# Reading a minibinder interface through its side chains

A tryptophan on one of the target's helices stands out at this binding site, with a leucine and a tyrosine beside it. The target is a DUF6647 domain-containing protein from Roseobacteraceae, and its designed partner is a 91-residue minibinder.

Target sequence: MEGLIDLLLSFVEDHSAYNVAGMDHPVVVEVSRQDLTKQFFRGRAHMMPADGVEERLNALYVAGRDGPDVIFIVPAEEVSGASYFDNPHDNPLWREILLHELVHHAQNQQGGETWSCVSRGEAEAYEIGGVYLETLGLPDPMSNRNIWKDLYESC

Starting binder sequence: NLNFPNGLLFLKGKDGREALSVRAEGDNLYIHIEPTDETAKIVRKKLRKLLKLFADFSEKEIERIIDFAFENPGDVVIVSKEGKVKLRKVR

A model of the two together, with the target as the first chain:
């Protein structure tokens, strides 16, 4: 896990203005989609799906106050393409999910002004994730990435 | 005919609290806003853009949906369309 985080943070550095040298690693915790859904909708339970599972949620970055920064992420075995790999953590689609949250970690560590308008942080994460998949020559499972980037980009 | 490609959008304010959340499920759109004076303009703009892009709403219907959400901050607004736009809320 620590080696993978180093690898993906190096990709963030290569495709952003962030300097990742000496950056602390977040704790990465694989959790069920039910637990992700519960965590995401905490404080707004009326928005939750009736069955308690939002299938479109893959991960969540939580900046620490008095503890570590945490990435909650779906188990690698549950992501499309996992069965093609002996180790599901080698699945580039799961790695792109983790990369998206690592962009948020870099933003939290160095980009306080980026978070003055939270939505621009999402636009940046979608952009870097798209470049990652393109660099690997993989089809993008998110056909509308630019639409979501544009929705998040303006303040 | 609601067409919402990812079906899930959220925006946070400076304090990390959610200012806008939208979720599509079936023919329903679930909208929750908690705007502040600082976020109200951007919440209105983002919600308008989303409704224009993802649903076959008229401009009049879009403004009606936005106005209803802003009249009911903190509630979950439920939007459906079966010929006409129908608006409900859940506290």
């Amino acid at each position: 896990m620590e080696g993978l985080i180093d690898l993906l943070l190096s990709f963030v550095e290569d495709h952003s203005a962030y300097n990742v040298a000496g950056m602390d690693h977040p704790v990465v915790v694989e959790v069920s989609r039910q637990d992700l859904t519960k965590q995401f909708f905490r404080g707004r339970a009326h928005m939750m799906p009736a069955d308690g599972v939002e299938e479109r949620l893959n991960a969540l970055y939580v900046a620490g106050r008095d503890g570590p920064d945490v990435i909650f992420i779906v188990p690698a075995e549950e992501v499309s393409g996992a069965s093609y790999f002996d180790n599901p953590h080698d699945n580039p689609l799961w790695r792109e999910i983790l990369l998206h949250e690592l962009v948020h970690h870099a933003q939290n560590q160095q980009g306080g002004e980026t978070w003055s308008c939270v939505s621009r942080g999402e636009a940046e994460a979608y952009e870097i994730g798209g470049v990652y998949l393109e660099t690997l020559g993989l089809p993008d499972p998110m056909s509308n990435r630019n639409i979501w980037k544009d929705l998040y980009e303006s303040c | 005919n609601l067409n919402f490609p990812n079906g899930l959008l959220f925006l946070k304010g400076k304090d990390g609290r959610e200012a806008l959340s939208v979720r599509a499920e079936g023919d329903n759109l679930y909208i929750h806003i908690e705007p502040t004076d600082e976020t109200a303009k951007i919440v209105r703009k983002k919600l308008r853009k989303l409704l224009k892009l993802f649903a076959d709403f008229s401009e009049k219907e879009i403004e009606r949906i936005i106005d209803f959400a802003f009249e009911n901050p903190g509630d979950v607004v439920i939007v459906s369309k079966e010929g006409k736009v129908k608006l409900r809320k859940v506290r």

All structures and binding effects here are computed, and only experiments could confirm them.

At the start, binder F4, N6 and L9 gather around that tryptophan, target W148. The binder's first helix lies against target I147, L151 and C155, while its strands cover target H46 and M47. Each variant is made from the current lead, the best design so far, and compared with it.

## 1. G7S

Binder G7 sits in a loop, where its backbone hydrogen-bonds to target R56. Is predicted binding up, down or flat after G7S?

Result: Flat, and the starting design remains the current lead. S7 also bonds to target R56. Binder K46 gains a hydrogen bond to target S119, but binder N6 loses its bond to R56 and binder I42 leaves target C155. These changes may cancel out.

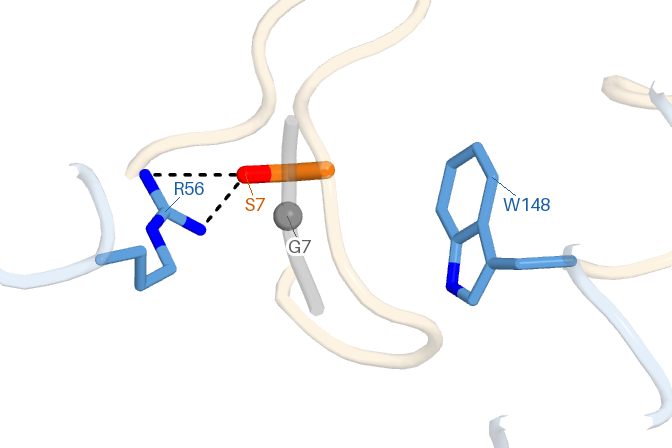
G7S beside target R56 and W148, with the old side chain in gray, the new one in orange and target residues in blue. Here and below, any dashes link polar atoms that lie close in one sampled model; the text counts only contacts that most of the models share.

## 2. I31N

Binder I31, in the third strand, only grazes target M47. Does I31N weaken binding?

Result: Yes, predicted binding is far weaker, so I31 stays. The variant has no reliable placement on the target. Since isoleucine contributes so little contact, a plausible explanation is that it supports the binder's fold in a way polar asparagine cannot.

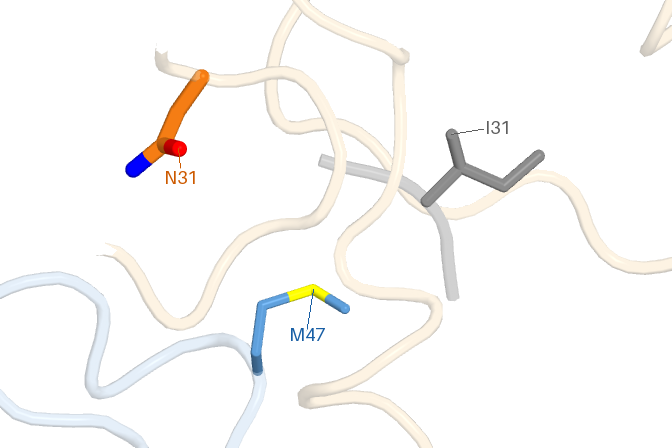
I31N near target M47, with the variant laid onto the earlier design's pose.

## 3. E25F/L50W

Binder E25, in the second strand, brushes target P49, and binder L50, in the first helix, brushes target L151. Does E25F/L50W bind more tightly than the current lead?

Result: No, binding is predicted to be much weaker, and both replacements are dropped. No dependable complex emerges. Either large ring could crowd its surroundings, but their effects cannot be separated.

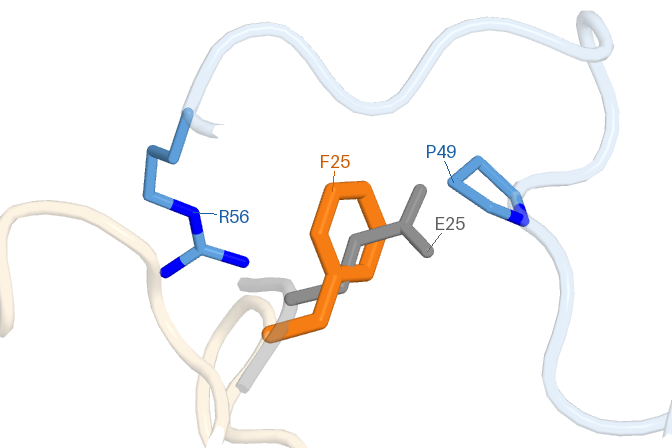
E25F with target P49 and R56.

## 4. A24P/H32N

The backbone of binder A24, in the second strand, hydrogen-bonds to target R56. Binder H32, in the third, rests against target M47. What does A24P/H32N do to binding?

Result: It strengthens predicted binding, and this variant becomes the current lead. P24 keeps the bond to R56, while N32 retains M47 and adds packing and a hydrogen bond with target H46. The backbones of binder N3 and L8 gain bonds to target N144 and Y152 respectively, and binder F10 meets target F41, though binder N6 loses its bond to R56. Proline may stiffen the backbone and asparagine may suit the polar histidine, but neither can be credited alone.

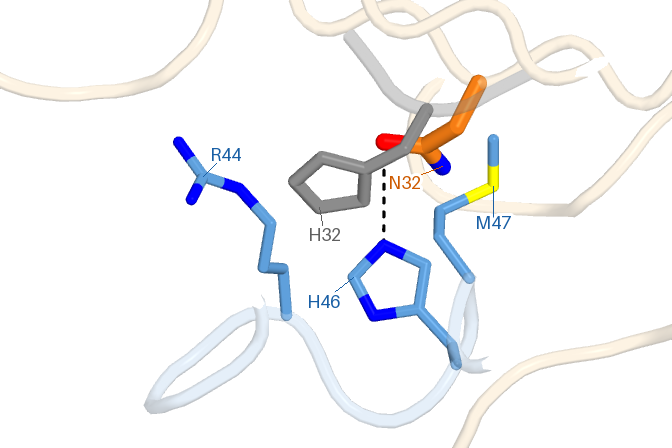
H32N with target R44, H46 and M47.

## 5. L9F

Binder L9, in the first strand, lies against target W148 and Y152. Does L9F send binding up, send it down or leave it flat?

Result: The prediction is flat, so the current lead keeps L9. F9 touches both rings and also reaches target L151. Elsewhere, new hydrogen bonds to target R44 and H46 may be offset by losses that include the salt bridge from binder E18 to R44.

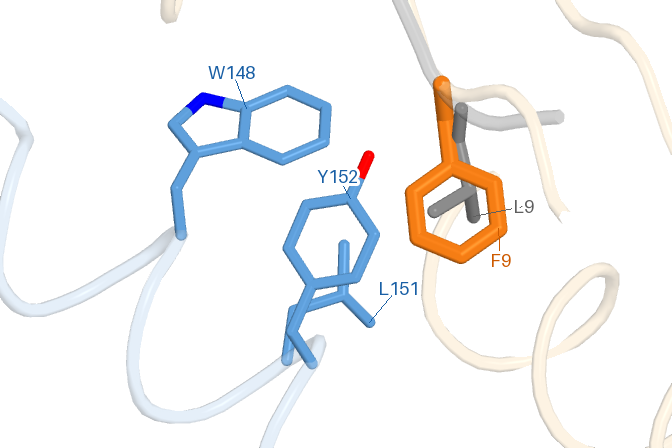
L9F with target W148, L151 and Y152.

## 6. G7Y

In the current lead, binder loop residue G7 only skims target R56 and W148. Does G7Y weaken binding?

Result: No, modelled binding looks unaffected, and G7 stays. The tyrosine finds no lasting partner on the target, which may be why so large an addition matters so little.

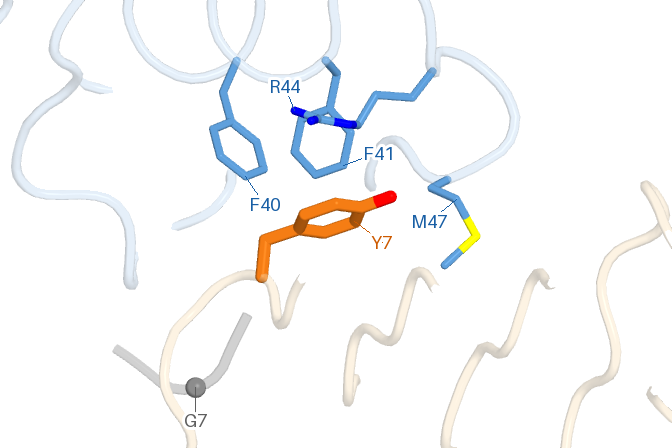
G7Y with target F40, F41, R44 and M47, the old binder laid onto the new pose.

## 7. K12F

Binder K12, in the first strand, has glancing contact with target R44 and W115. Does the K12F variant hold the target more tightly than the current lead?

Result: No, computed binding is essentially unchanged, and K12 is retained. F12 settles against target Y152, and binder L8 and K46 pick up contacts. However, binder F10 leaves target R44 and M47, and binder N3 loses its bond to target N144, suggesting an even trade.

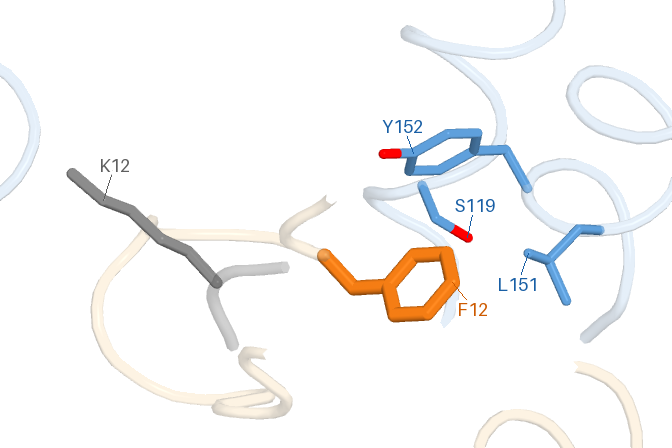
K12F with target S119, L151 and Y152, the old binder laid onto the new pose.

## 8. K45R/R88K

Binder K45, in the first helix, just reaches target S154. Binder R88, in the fifth strand, hydrogen-bonds to the backbone of target H46. What does K45R/R88K do to binding?

Result: Nothing notable; predicted binding holds steady, and neither replacement is kept. R45 grazes target S154 and C155, while K88 keeps only faint contact with H46. Both positions remain positively charged, and the lost hydrogen bond appears to cost little in this pairing.

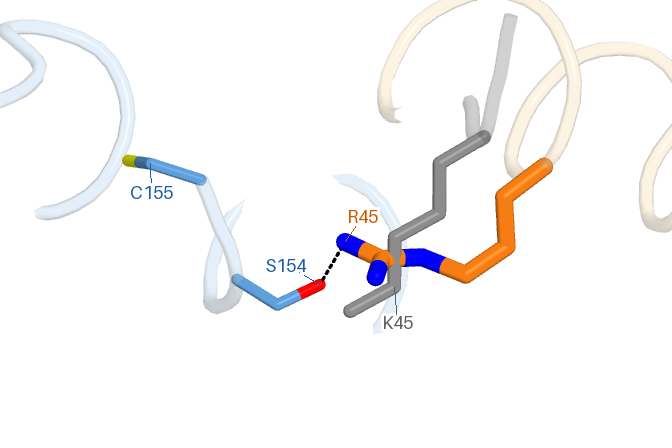
K45R with target S154 and C155.

## 9. L53Y/R88H

Binder L53, in the first helix, leans on target I147, while binder R88 bonds from the fifth strand to the backbone of target H46. Up, down or flat: where does L53Y/R88H take binding?

Result: Flat in the prediction, so the current lead stands. Y53 keeps I147 and adds a hydrogen bond to target D150, and binder G7 and K46 gain bonds too. H88 has no persistent target contact. The gains may balance that loss, or all of these bonds may be minor.

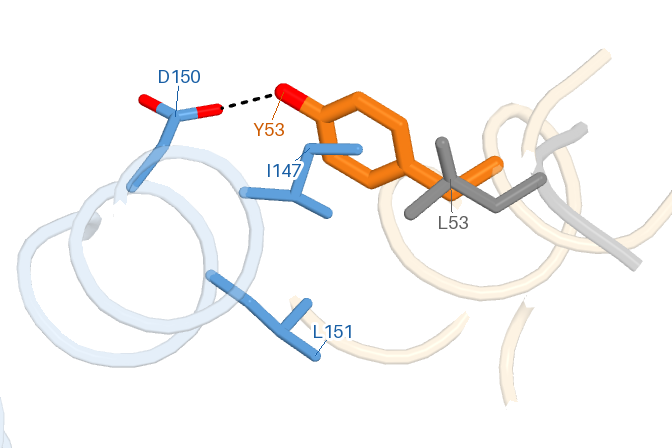
L53Y with target I147, D150 and L151.

## 10. R23M

Binder R23, in the second strand, lies against target F41 and P49 and hydrogen-bonds to the backbone of target M47. It also sits near another positive charge, target R56. Does R23M weaken binding?

Result: Yes, predicted binding falls sharply, and R23 stays. Methionine touches F41 and M47 but gives up the hydrogen bond and the P49 contact. Binder F10 and N32 also leave M47, and binder N3 loses its bond to target N144. Arginine's reach and hydrogen-bonding tip apparently outweigh any repulsion from R56.

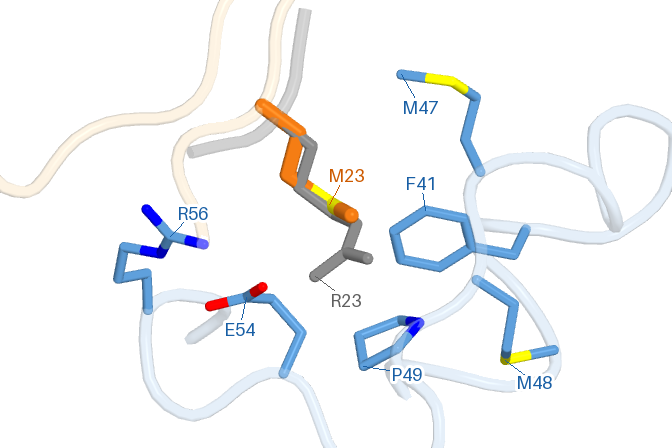
R23M with target F41, M47, M48, P49, E54 and R56.

## 11. R23E

Binder R23 still spans target F41, P49 and the M47 backbone, close to target R56. Does the charge-reversed R23E variant bind more tightly than the current lead?

Result: No, binding is expected to be far weaker, and the replacement is discarded. There is no trustworthy bound arrangement to inspect. Glutamate could in principle attract R56, but like methionine it lacks arginine's hydrogen-bond donors, which may explain both outcomes.

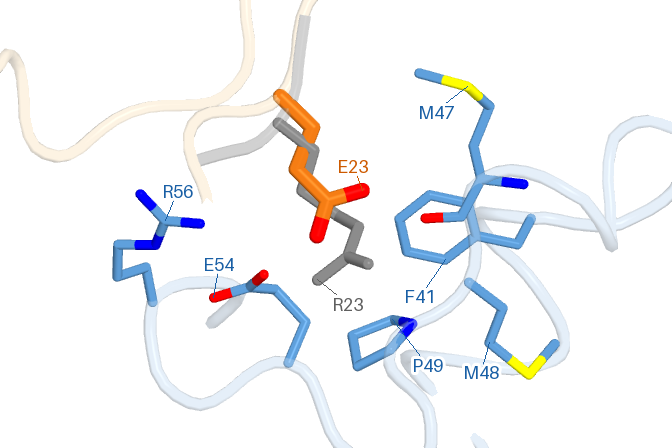
R23E with target F41, M47, M48, P49, E54 and R56.

## 12. L8Y

Binder L8, in the loop before the first strand, contacts target E54 and bonds through its backbone to target Y152. What does L8Y do to binding?

Result: It strengthens predicted binding, and Y8 joins P24 and N32 in the current lead. The tyrosine nestles among target F40, F41, R44 and M47, while binder F10 withdraws from the last three. Binder P5 now meets target Y126 and M142, and the backbone of binder N3 bonds to target W148. A ring among aromatic and methionine side chains is probably a better match than leucine beside a glutamate.

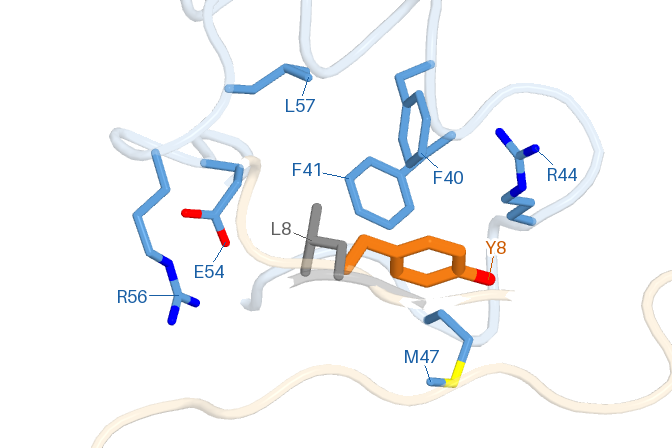
L8Y with target F40, F41, R44, M47, E54, R56 and L57.

## 13. Y8L/G13E

Binder Y8 occupies the cluster of target F40, F41, R44 and M47. Binder G13, in the loop after the first strand, has no consistent target contact. Is binding up, down or flat after Y8L/G13E?

Result: Predicted binding goes down, so Y8 and G13 stay. The binder shifts, L8 returns to target E54 and Y152, and E13 merely brushes target V118. Binder F10 moves back onto F41 and R44, while binder N3, N6 and L9 each lose a contact. Given variant 12, removing the tyrosine is the likely cause, though E13 may contribute.

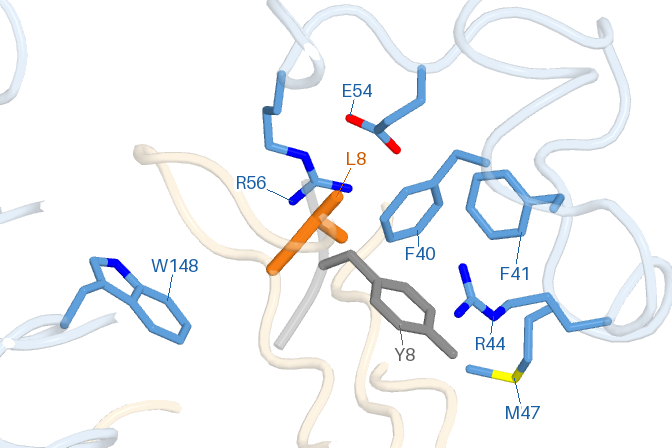
Y8L with target F40, F41, R44, M47, E54, R56 and W148.

## 14. P5I/R23F

Binder loop residue P5 fits against target Y126, M142 and W148. From the second strand, binder R23 engages target F41, P49 and the M47 backbone. Does P5I/R23F weaken binding?

Result: Yes, by a wide margin in the prediction, and neither replacement is carried forward. The binder cannot be placed with any certainty. Losing arginine could suffice, as variants 10 and 11 suggest, so the effect of P5I remains unknown.

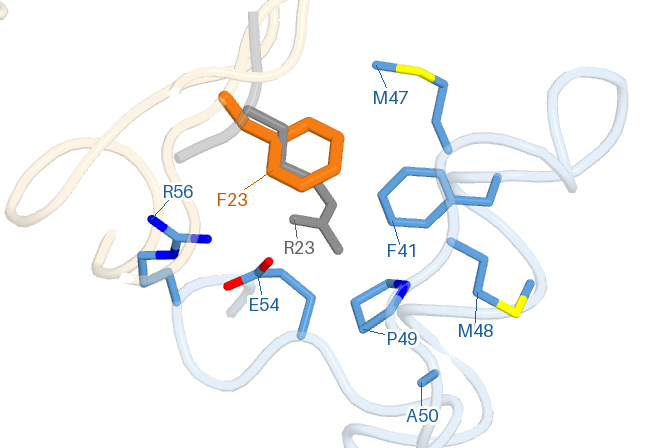
R23F with target F41, M47, M48, P49, A50, E54 and R56.

## 15. L9F

With Y8 beside it, binder L9 in the first strand now contacts target W148, L151 and Y152. Does the L9F variant bind more tightly than the current lead?

Result: Yes, it is predicted to bind more tightly and becomes the current lead. F9 keeps the same partners. Binder F10 gains contact with Y152 and a backbone hydrogen bond to target S119, and binder K14 reaches target S116. This replacement is neutral in variant 5, whose sequence differs only at position 8. Y8 may position this segment so that the larger ring and its neighbors fit better.

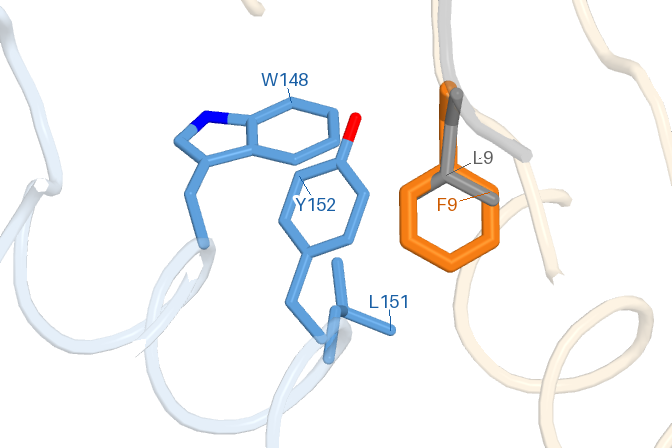
L9F with target W148, L151 and Y152.

## The resulting design

The overall best is variant 15, which carries L8Y/L9F/A24P/H32N. It is predicted to bind far better than the starting design, and its interface is modelled with confidence.

Final binder sequence: NLNFPNGYFFLKGKDGREALSVRPEGDNLYINIEPTDETAKIVRKKLRKLLKLFADFSEKEIERIIDFAFENPGDVVIVSKEGKVKLRKVR

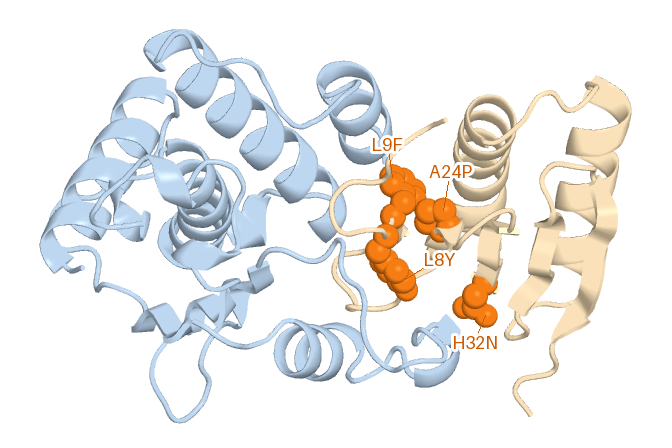
The whole final complex, with the target in pale blue, the binder in pale orange and side chains that differ from the start as orange spheres.

## What this target wants from a binder

The predictions favor aromatic side chains on two largely nonpolar patches. Tyrosine at binder position 8 suits target F40, F41, R44 and M47. With that in place, phenylalanine at position 9 suits target W148, L151 and Y152. Nonpolar binder residues F4, P5, F10 and L50 add to the cover of this second patch.

They also favor arginine at binder position 23, which bonds to the target M47 backbone and, in the final model, forms a salt bridge with target E54. Binder P24 and N32 are favored as a pair, bonding to target R56 and H46 respectively. The replacements tried at binder positions 7, 12, 45, 53 and 88 make little predicted difference.

The predictions argue against methionine, glutamate or probably phenylalanine at binder position 23, against asparagine at position 31, and against placing bulky rings at positions 25 and 50 together, even though the original residues at 25, 31 and 50 hardly touch the target at the start.